# Designing a nanobody against MhqR

The surface covered by this nanobody lay mostly on helices of MhqR, an HTH-type transcriptional regulator from Methylobacterium dankookense. It combined aromatic and small side chains with polar and charged ones, and extended onto neighbouring loops. All structures were computed, and every effect on binding was inferred from those models rather than measured.

Target sequence: MRTWLRLLACSTLIENEIRSRLREQFNSTLPRFDLLAQLDKAEDGLVLSEASKLLMVSAGNVTAVVEKLLASRFITRQQSPSDRRVQIIRITEAGRATFRGMAEAHNRWIEELCADLSDSEVVTLMEHLNRLRSSVQERIAPR

Starting nanobody: QVQLQESGGGLVQAGGSLRLSCAASGNPYFYNLMGWYRQAPGKEREFVAAIGLSGNTTYADSVKGRFTISRDNAKNTVYLQMNSLKPEDTAVYYCASGGFAYWGQGTQVTVSS

Folding the sequences together gives this model.
Amino acid sequence: MRTWLRLLACSTLIENEIRSRLREQFNSTLPRFDLLAQLDKAEDGLVLSEASKLLMVSAGNVTAVVEKLLASRFITRQQSPSDRRVQIIRITEAGRATFRGMAEAHNRWIEELCADLSDSEVVTLMEHLNRLRSSVQERIAPR
Amino acid sequence: QVQLQESGGGLVQAGGSLRLSCAASGNPYFYNLMGWYRQAPGKEREFVAAIGLSGNTTYADSVKGRFTISRDNAKNTVYLQMNSLKPEDTAVYYCASGGFAYWGQGTQVTVSS
């Protein structure tokens, strides 16, 4: 059986639908959502160079993401007090509102997309996915 | 497409109250996050408040404790209850949706001293 191909197909379908709904409903993207999520957790902001390490995107995409969020006034950027060459980015109240709205909608979208699975079927699926993750990790080189 | 129609603005004395409404029509997905911005003459637009679909709220510091945002999901309508109004609250108030990319035409609020 091609279990891996089914897993890949489900993951791709879910991700594509999330991207589409973020664009349609929030005029946003996954990288912008991810950066706002990191900034919502970071009370003191993030160093711009470290923000790219937290995102699942290239360094070029981080610059474009930051500029878009600055233009929307969802974040601010200022020099670090301790090193003027270091830039700190922080979320604004408007940015926090849009992130939390997207996060709430995202949770509902996942519930909707998985609606044909019962609660017990979800628990069983998670157990199988955890075993698969462990089996894969055991067989790949440390990174 | 989304259509946003604000109402409830007007003239009020300092210390008074007003309730703004924003009725939304069109694609229901735009109702997932709705909010209010305001713009006084000669100033940039300013975030005021937002409410998510489940009722989670966010407020600008300048209005916390005085303004309350709420929603009626059956009517696709959000409300901004504005209490203890100050002359500094004088502005055109805009309803916003779609990640705050889509705006209504605005309703004027004037607070006289």

Numbering runs sequentially along each chain, without an antibody scheme. Each round mutated the parent sequence, meaning the best design up to that point. All mutations were in the nanobody.

## Round 1

L33W+F100S changed Leu33 in CDR1, which rested against the target's Phe26, Ala97 and Thr98, and Phe100 in CDR3, which lay against target Phe74 and Ala97. The predicted effect was strongly negative, and no reliable complex emerged. Enlarging one hydrophobic side chain while removing another may have spoiled the fit, though their contributions could not be separated.

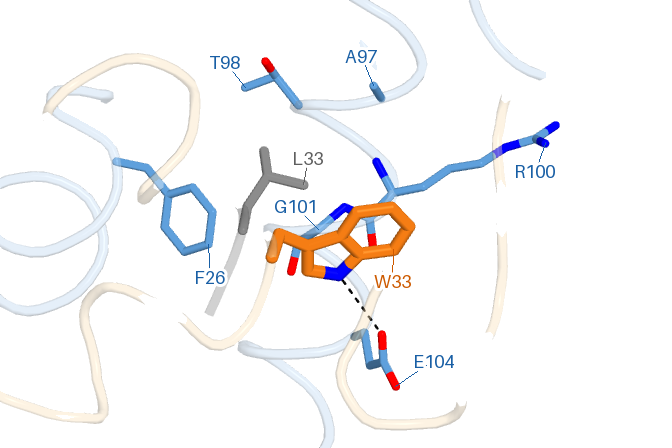
L33W near target Phe26, Ala97 and Thr98, with the old side chain gray, the new one orange and target residues blue. These views use one predicted model apiece and draw its polar contacts as dashes; the text counts only contacts that most of the models share.

## Round 2

Y29R+F30L replaced two CDR1 aromatics that both leaned on target Gln25. The predicted effect was positive, and the pair entered the parent sequence. Arg29 still packed against Gln25, while Leu30 only grazed Glu24 and Gln25. The binder's Asn32 lost its hydrogen bond to Gln25, and Ala101 loosened from target Asn27. A positive charge near the acidic Glu24 may have helped, but the contacts did not clearly explain the gain.

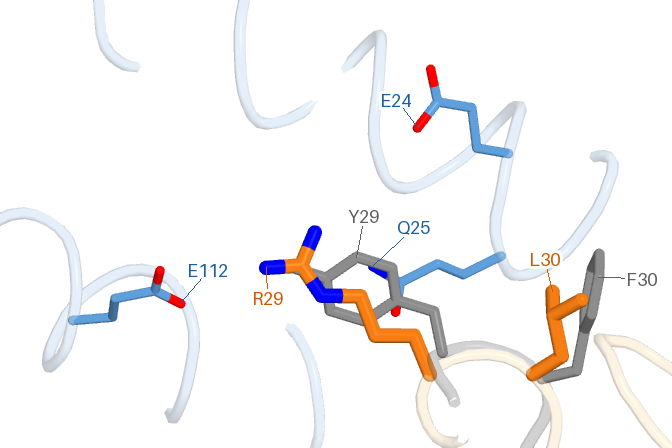
Y29R+F30L beside target Glu24 and Gln25.

## Round 3

R29S+S54H+G99W reached all three CDRs. Arg29 had packed on target Gln25, Ser54 had hydrogen-bonded to Glu104 through backbone and side chain, and Gly99 had sat lightly against Gln25, Phe26, Phe74 and Thr98. With a strongly negative predicted effect, the variant was dropped. Its placement was uncertain; tryptophan may have lacked room at position 99, although either other mutation could have contributed.

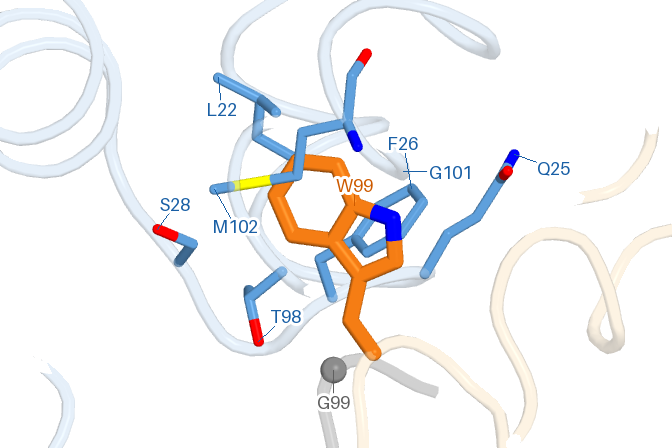
G99W laid onto the parent's pose, near target Gln25, Phe26 and Thr98.

## Round 4

N32R+Y59S+A101T altered residues with only faint contacts: Asn32 with target Gln25 and Arg108, Tyr59 with Glu93, and Ala101 with Asn27. The predicted effect was sharply negative, leaving no trustworthy model of the complex. One possibility was that the long, positive Arg32 fitted poorly near the target's Arg108.

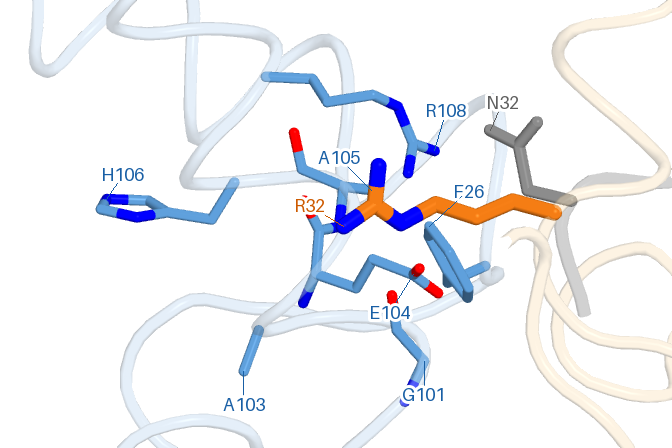
N32R superimposed on the parent's pose, with target Phe26, Glu104 and Arg108.

## Round 5

S54G+N56G+A101S changed Ser54, the CDR2 partner of target Glu104; Asn56, which had no stable contact; and Ala101, which brushed target Asn27. The predicted effect was positive, so all three were carried forward. Gly54 kept the backbone hydrogen bond to Glu104, Gly56 stayed clear of the target, and Ser101 hydrogen-bonded to Asn27. The new hydroxyl or a more pliable CDR2 could each have accounted for the gain.

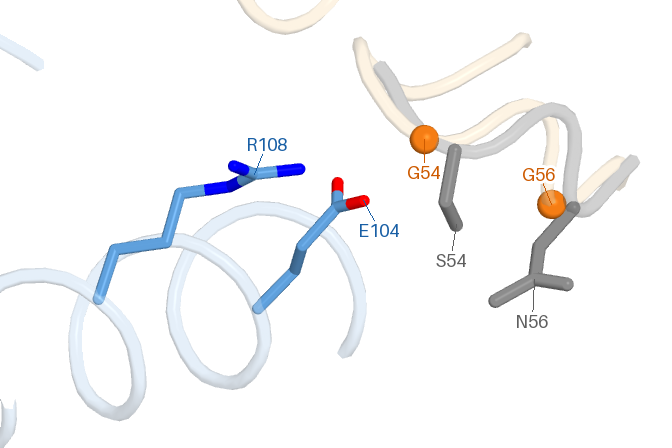
S54G+N56G near target Glu104 and Arg108.

## Round 6

G99F put an aromatic ring on the CDR3 glycine that skimmed target Gln25, Phe26, Phe74 and Thr98. This single mutation had a strongly negative predicted effect, and the nanobody no longer settled into a credible position. Glycine's light contacts probably reflected a tight space, or a backbone shape that other residues adopt poorly, rather than a cavity to fill.

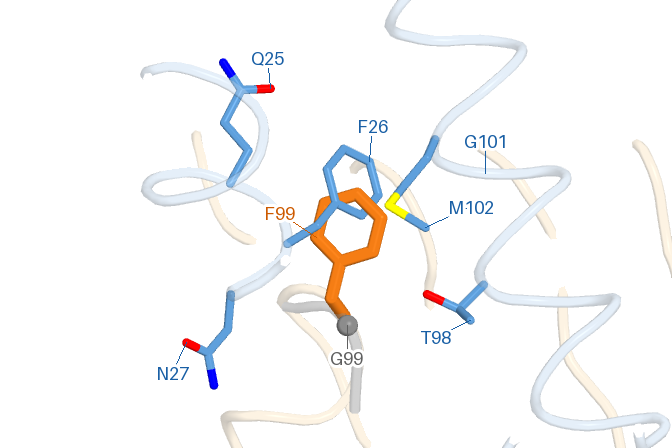
G99F placed on the parent's pose, among target Gln25, Phe26 and Thr98.

## Round 7

In G54A+Y59F+G98I, Gly54 had bonded through its backbone to target Glu104, Tyr59 had grazed Glu93, and Gly98 had lain lightly against Gln25, Phe26 and Asn27. The predicted effect was strongly negative.

The nanobody shifted, with Ala54 packing on Glu104, Ile98 reaching Phe74 and Phe59 making no steady contact. New backbone bonds formed to target Glu93 and Asn27, but those from binder positions 53 and 54 to Glu104 disappeared, as did Arg29's packing on Gln25. Added bulk may have pushed the loops out of register.

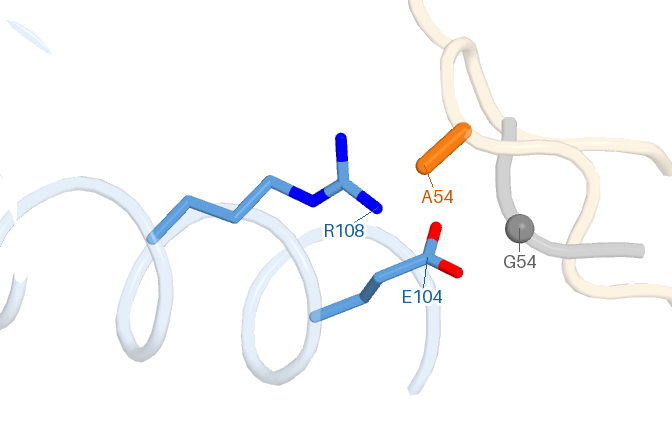
G54A beside target Glu104 and Arg108.

## Round 8

L53P+G98L+S101N replaced Leu53, whose backbone bonded to target Glu104; Gly98, close to Gln25, Phe26 and Asn27; and Ser101, bonded to Asn27. Again the predicted effect was heavily negative.

Pro53 and Leu98 made only glancing contacts, and Asn101 made no lasting one. Fresh backbone bonds, including one from binder Gly56 to Glu104, came alongside lost packing on target Gln25, Arg73 and Glu93. Proline lacks a backbone NH to offer a carboxylate, which plausibly explained part of the decline.

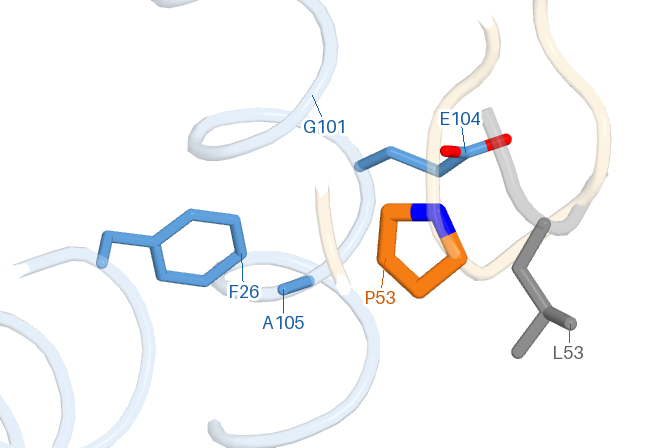
L53P near target Phe26, Gly101 and Glu104.

## Round 9

R29H changed an arginine that, in the current parent, packed on target Gln25 and formed a salt bridge with Glu24. The predicted effect was essentially neutral, and Arg29 stayed. Histidine preserved the packing without the salt bridge, suggesting that this charge pair added little.

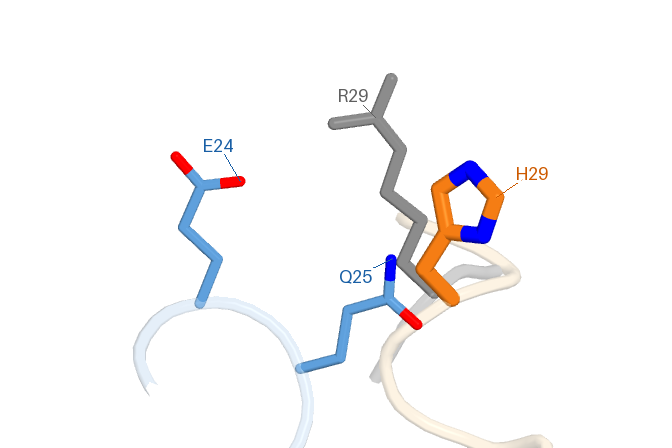
R29H next to target Glu24 and Gln25.

## Round 10

N27Y+G99V altered the binder's Asn27, by then only brushing target Glu24, and Gly99, near Gln25, Phe26, Phe74 and Thr98. The predicted effect proved strongly negative, with no dependable binding geometry. Given round 6, the branched valine at position 99 was the likelier cause, although Tyr27 was not tested alone.

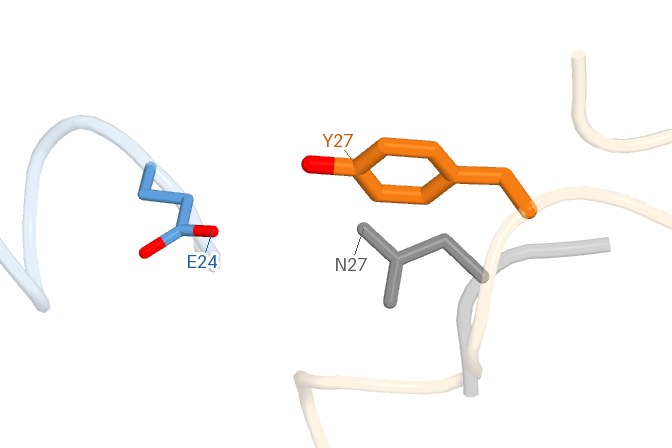
N27Y overlaid on the parent's pose, beside target Glu24.

## Round 11

F100G removed the CDR3 ring that rested on target Phe74 and Ala97. Its predicted effect was negative. Gly100 made no stable contact, and binder Ser101 lost its bond to target Asn27. Leu30 gained packing on target Glu24 and Leu53 on Arg108, while Arg29 came near the like-charged Arg21. The ring had probably both covered a hydrophobic patch and steadied CDR3.

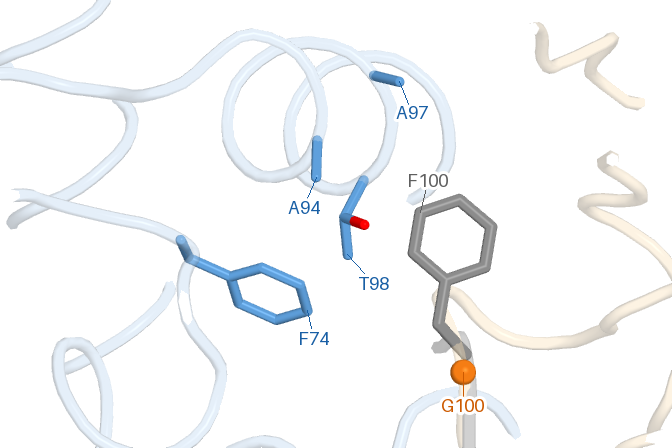
F100G facing target Phe74, Ala94, Ala97 and Thr98.

## Round 12

F100A exchanged the same ring, the partner of target Phe74 and Ala97, for a methyl group. Here too the predicted effect was negative. Ala100 did not hold contact with the target, and the bond from Ser101 again vanished, despite new contacts with target Gln25 and Arg108. Since alanine and glycine both fell short, the missing ring seemed a better explanation than glycine's flexibility.

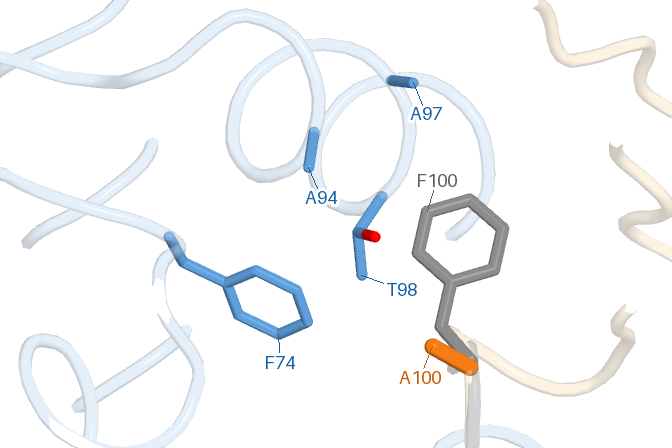
F100A opposite target Phe74 and Ala97.

## Round 13

N32S+T58P changed Asn32, in slight contact with target Gln25, and Thr58 in CDR2, which packed against Glu93 and Ala97. A strongly negative predicted effect followed, and the complex could not be modelled with confidence. Proline may have distorted the strand carrying position 58, but a role for Ser32 remained possible.

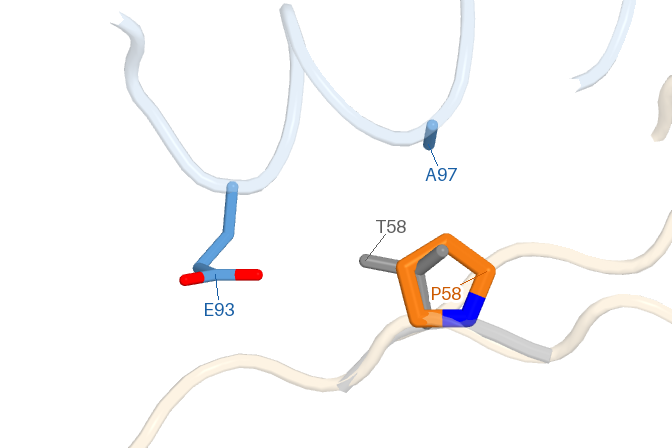
T58P mapped onto the parent's pose, near target Glu93 and Ala97.

## Round 14

G52T added a small polar side chain to a CDR2 glycine that had hardly reached target Glu104. The predicted effect was positive, and Thr52 joined the parent sequence. It hydrogen-bonded to Glu104, while neighbouring Leu53 gained packing against target Arg108. A hydroxyl is a good donor for a carboxylate, and this one probably reinforced the backbone bonds already holding that glutamate.

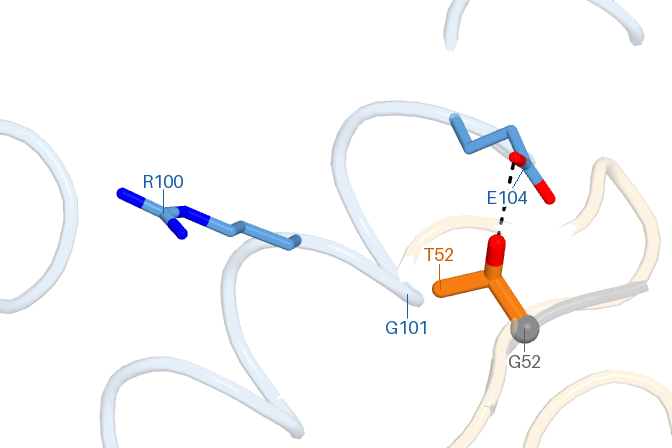
G52T with target Arg100, Gly101 and Glu104.

## Round 15

L33W, this time alone, enlarged the leucine seated on target Phe26, Ala97 and Thr98. The predicted effect was negative, so leucine was retained.

Trp33 kept those contacts and added a hydrogen bond to the backbone of Ala97, and some packing appeared elsewhere. However, binder Phe100 lost contact with Ala97, Thr58 with Glu93, and Arg45 its backbone bond to Arg73. The larger ring apparently gained its own contacts at its neighbours' expense.

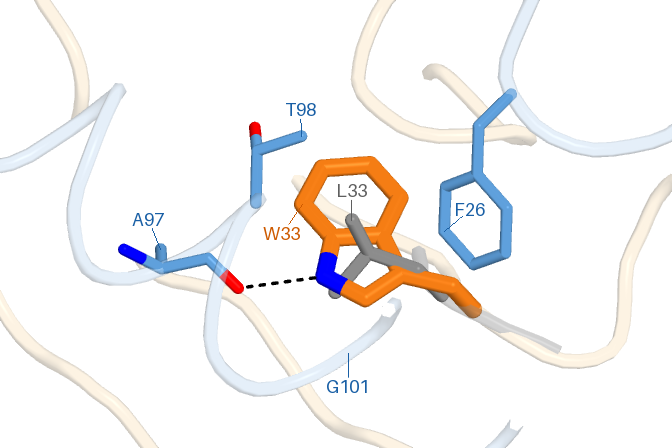
L33W against target Phe26, Ala97 and Thr98.

## Round 16

A50W+G98H introduced rings at Ala50 in CDR2, which grazed target Ala97, and Gly98, which skirted Gln25, Phe26 and Asn27. The predicted effect was severely negative, and no convincing arrangement of the two proteins was found. Crowding at either site was a reasonable guess.

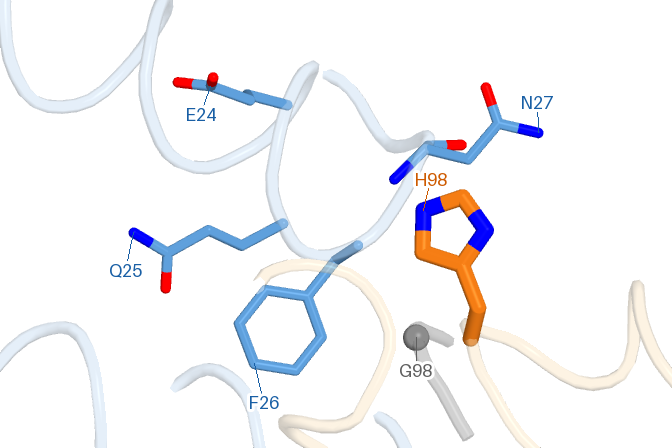
G98H near target Gln25, Phe26 and Asn27.

## Round 17

N32D+A50R+G99E placed charges at Asn32, which had regained its hydrogen bond to target Gln25; Ala50, beside Ala97; and Gly99, beside Gln25, Phe26, Phe74 and Thr98. The predicted effect was strongly negative, with the binder's position left unresolved. Burying charged groups against a partly hydrophobic surface was probably costly, though no single mutation could be blamed.

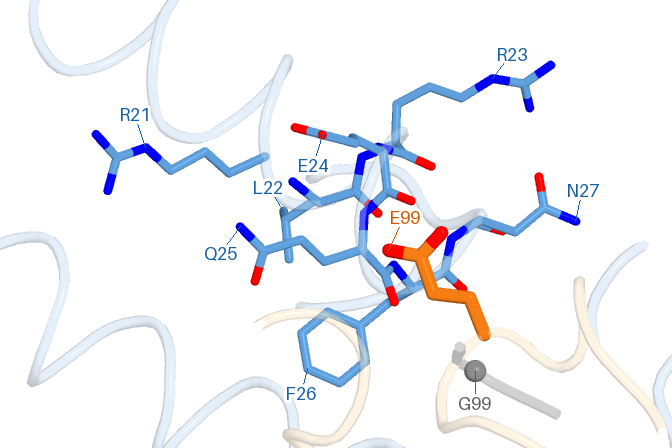
G99E set onto the parent's pose, near target Gln25, Phe26 and Asn27.

## What the target wants from a binder

The best design came from round 14 and carried Y29R+F30L+G52T+S54G+N56G+A101S. Its modelled interface was confident, and its predicted binding was far better than that of the starting nanobody.

Final nanobody: QVQLQESGGGLVQAGGSLRLSCAASGNPRLYNLMGWYRQAPGKEREFVAAITLGGGTTYADSVKGRFTISRDNAKNTVYLQMNSLKPEDTAVYYCASGGFSYWGQGTQVTVSS

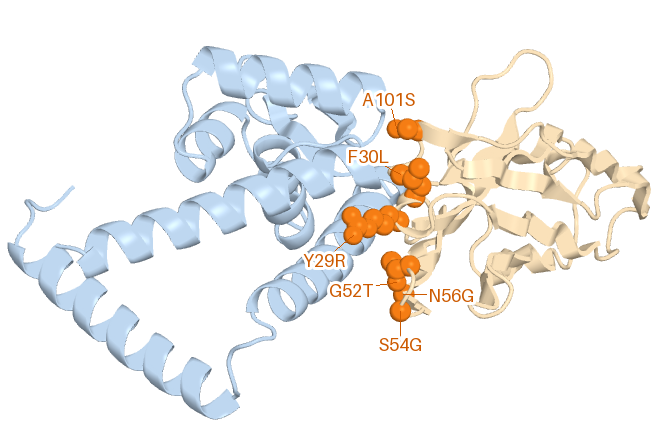
The final complex, with the target pale blue, the nanobody pale orange and side chains that differ from the start as orange spheres.

The predictions favored well-fitted hydrophobic side chains around target Phe26, Phe74, Ala97 and Thr98. Leucine suited binder position 33 better than tryptophan, and phenylalanine suited position 100 better than alanine or glycine. Binder Phe47 and Thr58 extended this packing toward target Glu93, while framework Glu44 and Arg45 held Arg73.

The polar surface favored hydrogen bonds. Target Glu104 was met by the hydroxyl of binder Thr52 and the backbones of Leu53 and Gly54. Binder Ser101 bonded to target Asn27, and Asn32 to Gln25. At binder position 29, arginine and histidine both packed on Gln25 and served about equally well.

The models argued against bulk at binder Gly99. Larger residues at positions 50 and 98, substitutions at 32, and prolines at 53 and 58 also warranted caution, although these appeared only in combinations. Overall, the predictions favored keeping the hydrophobic fit and the CDR3 glycines intact, with a small hydrogen-bond donor added where a partner was already within reach.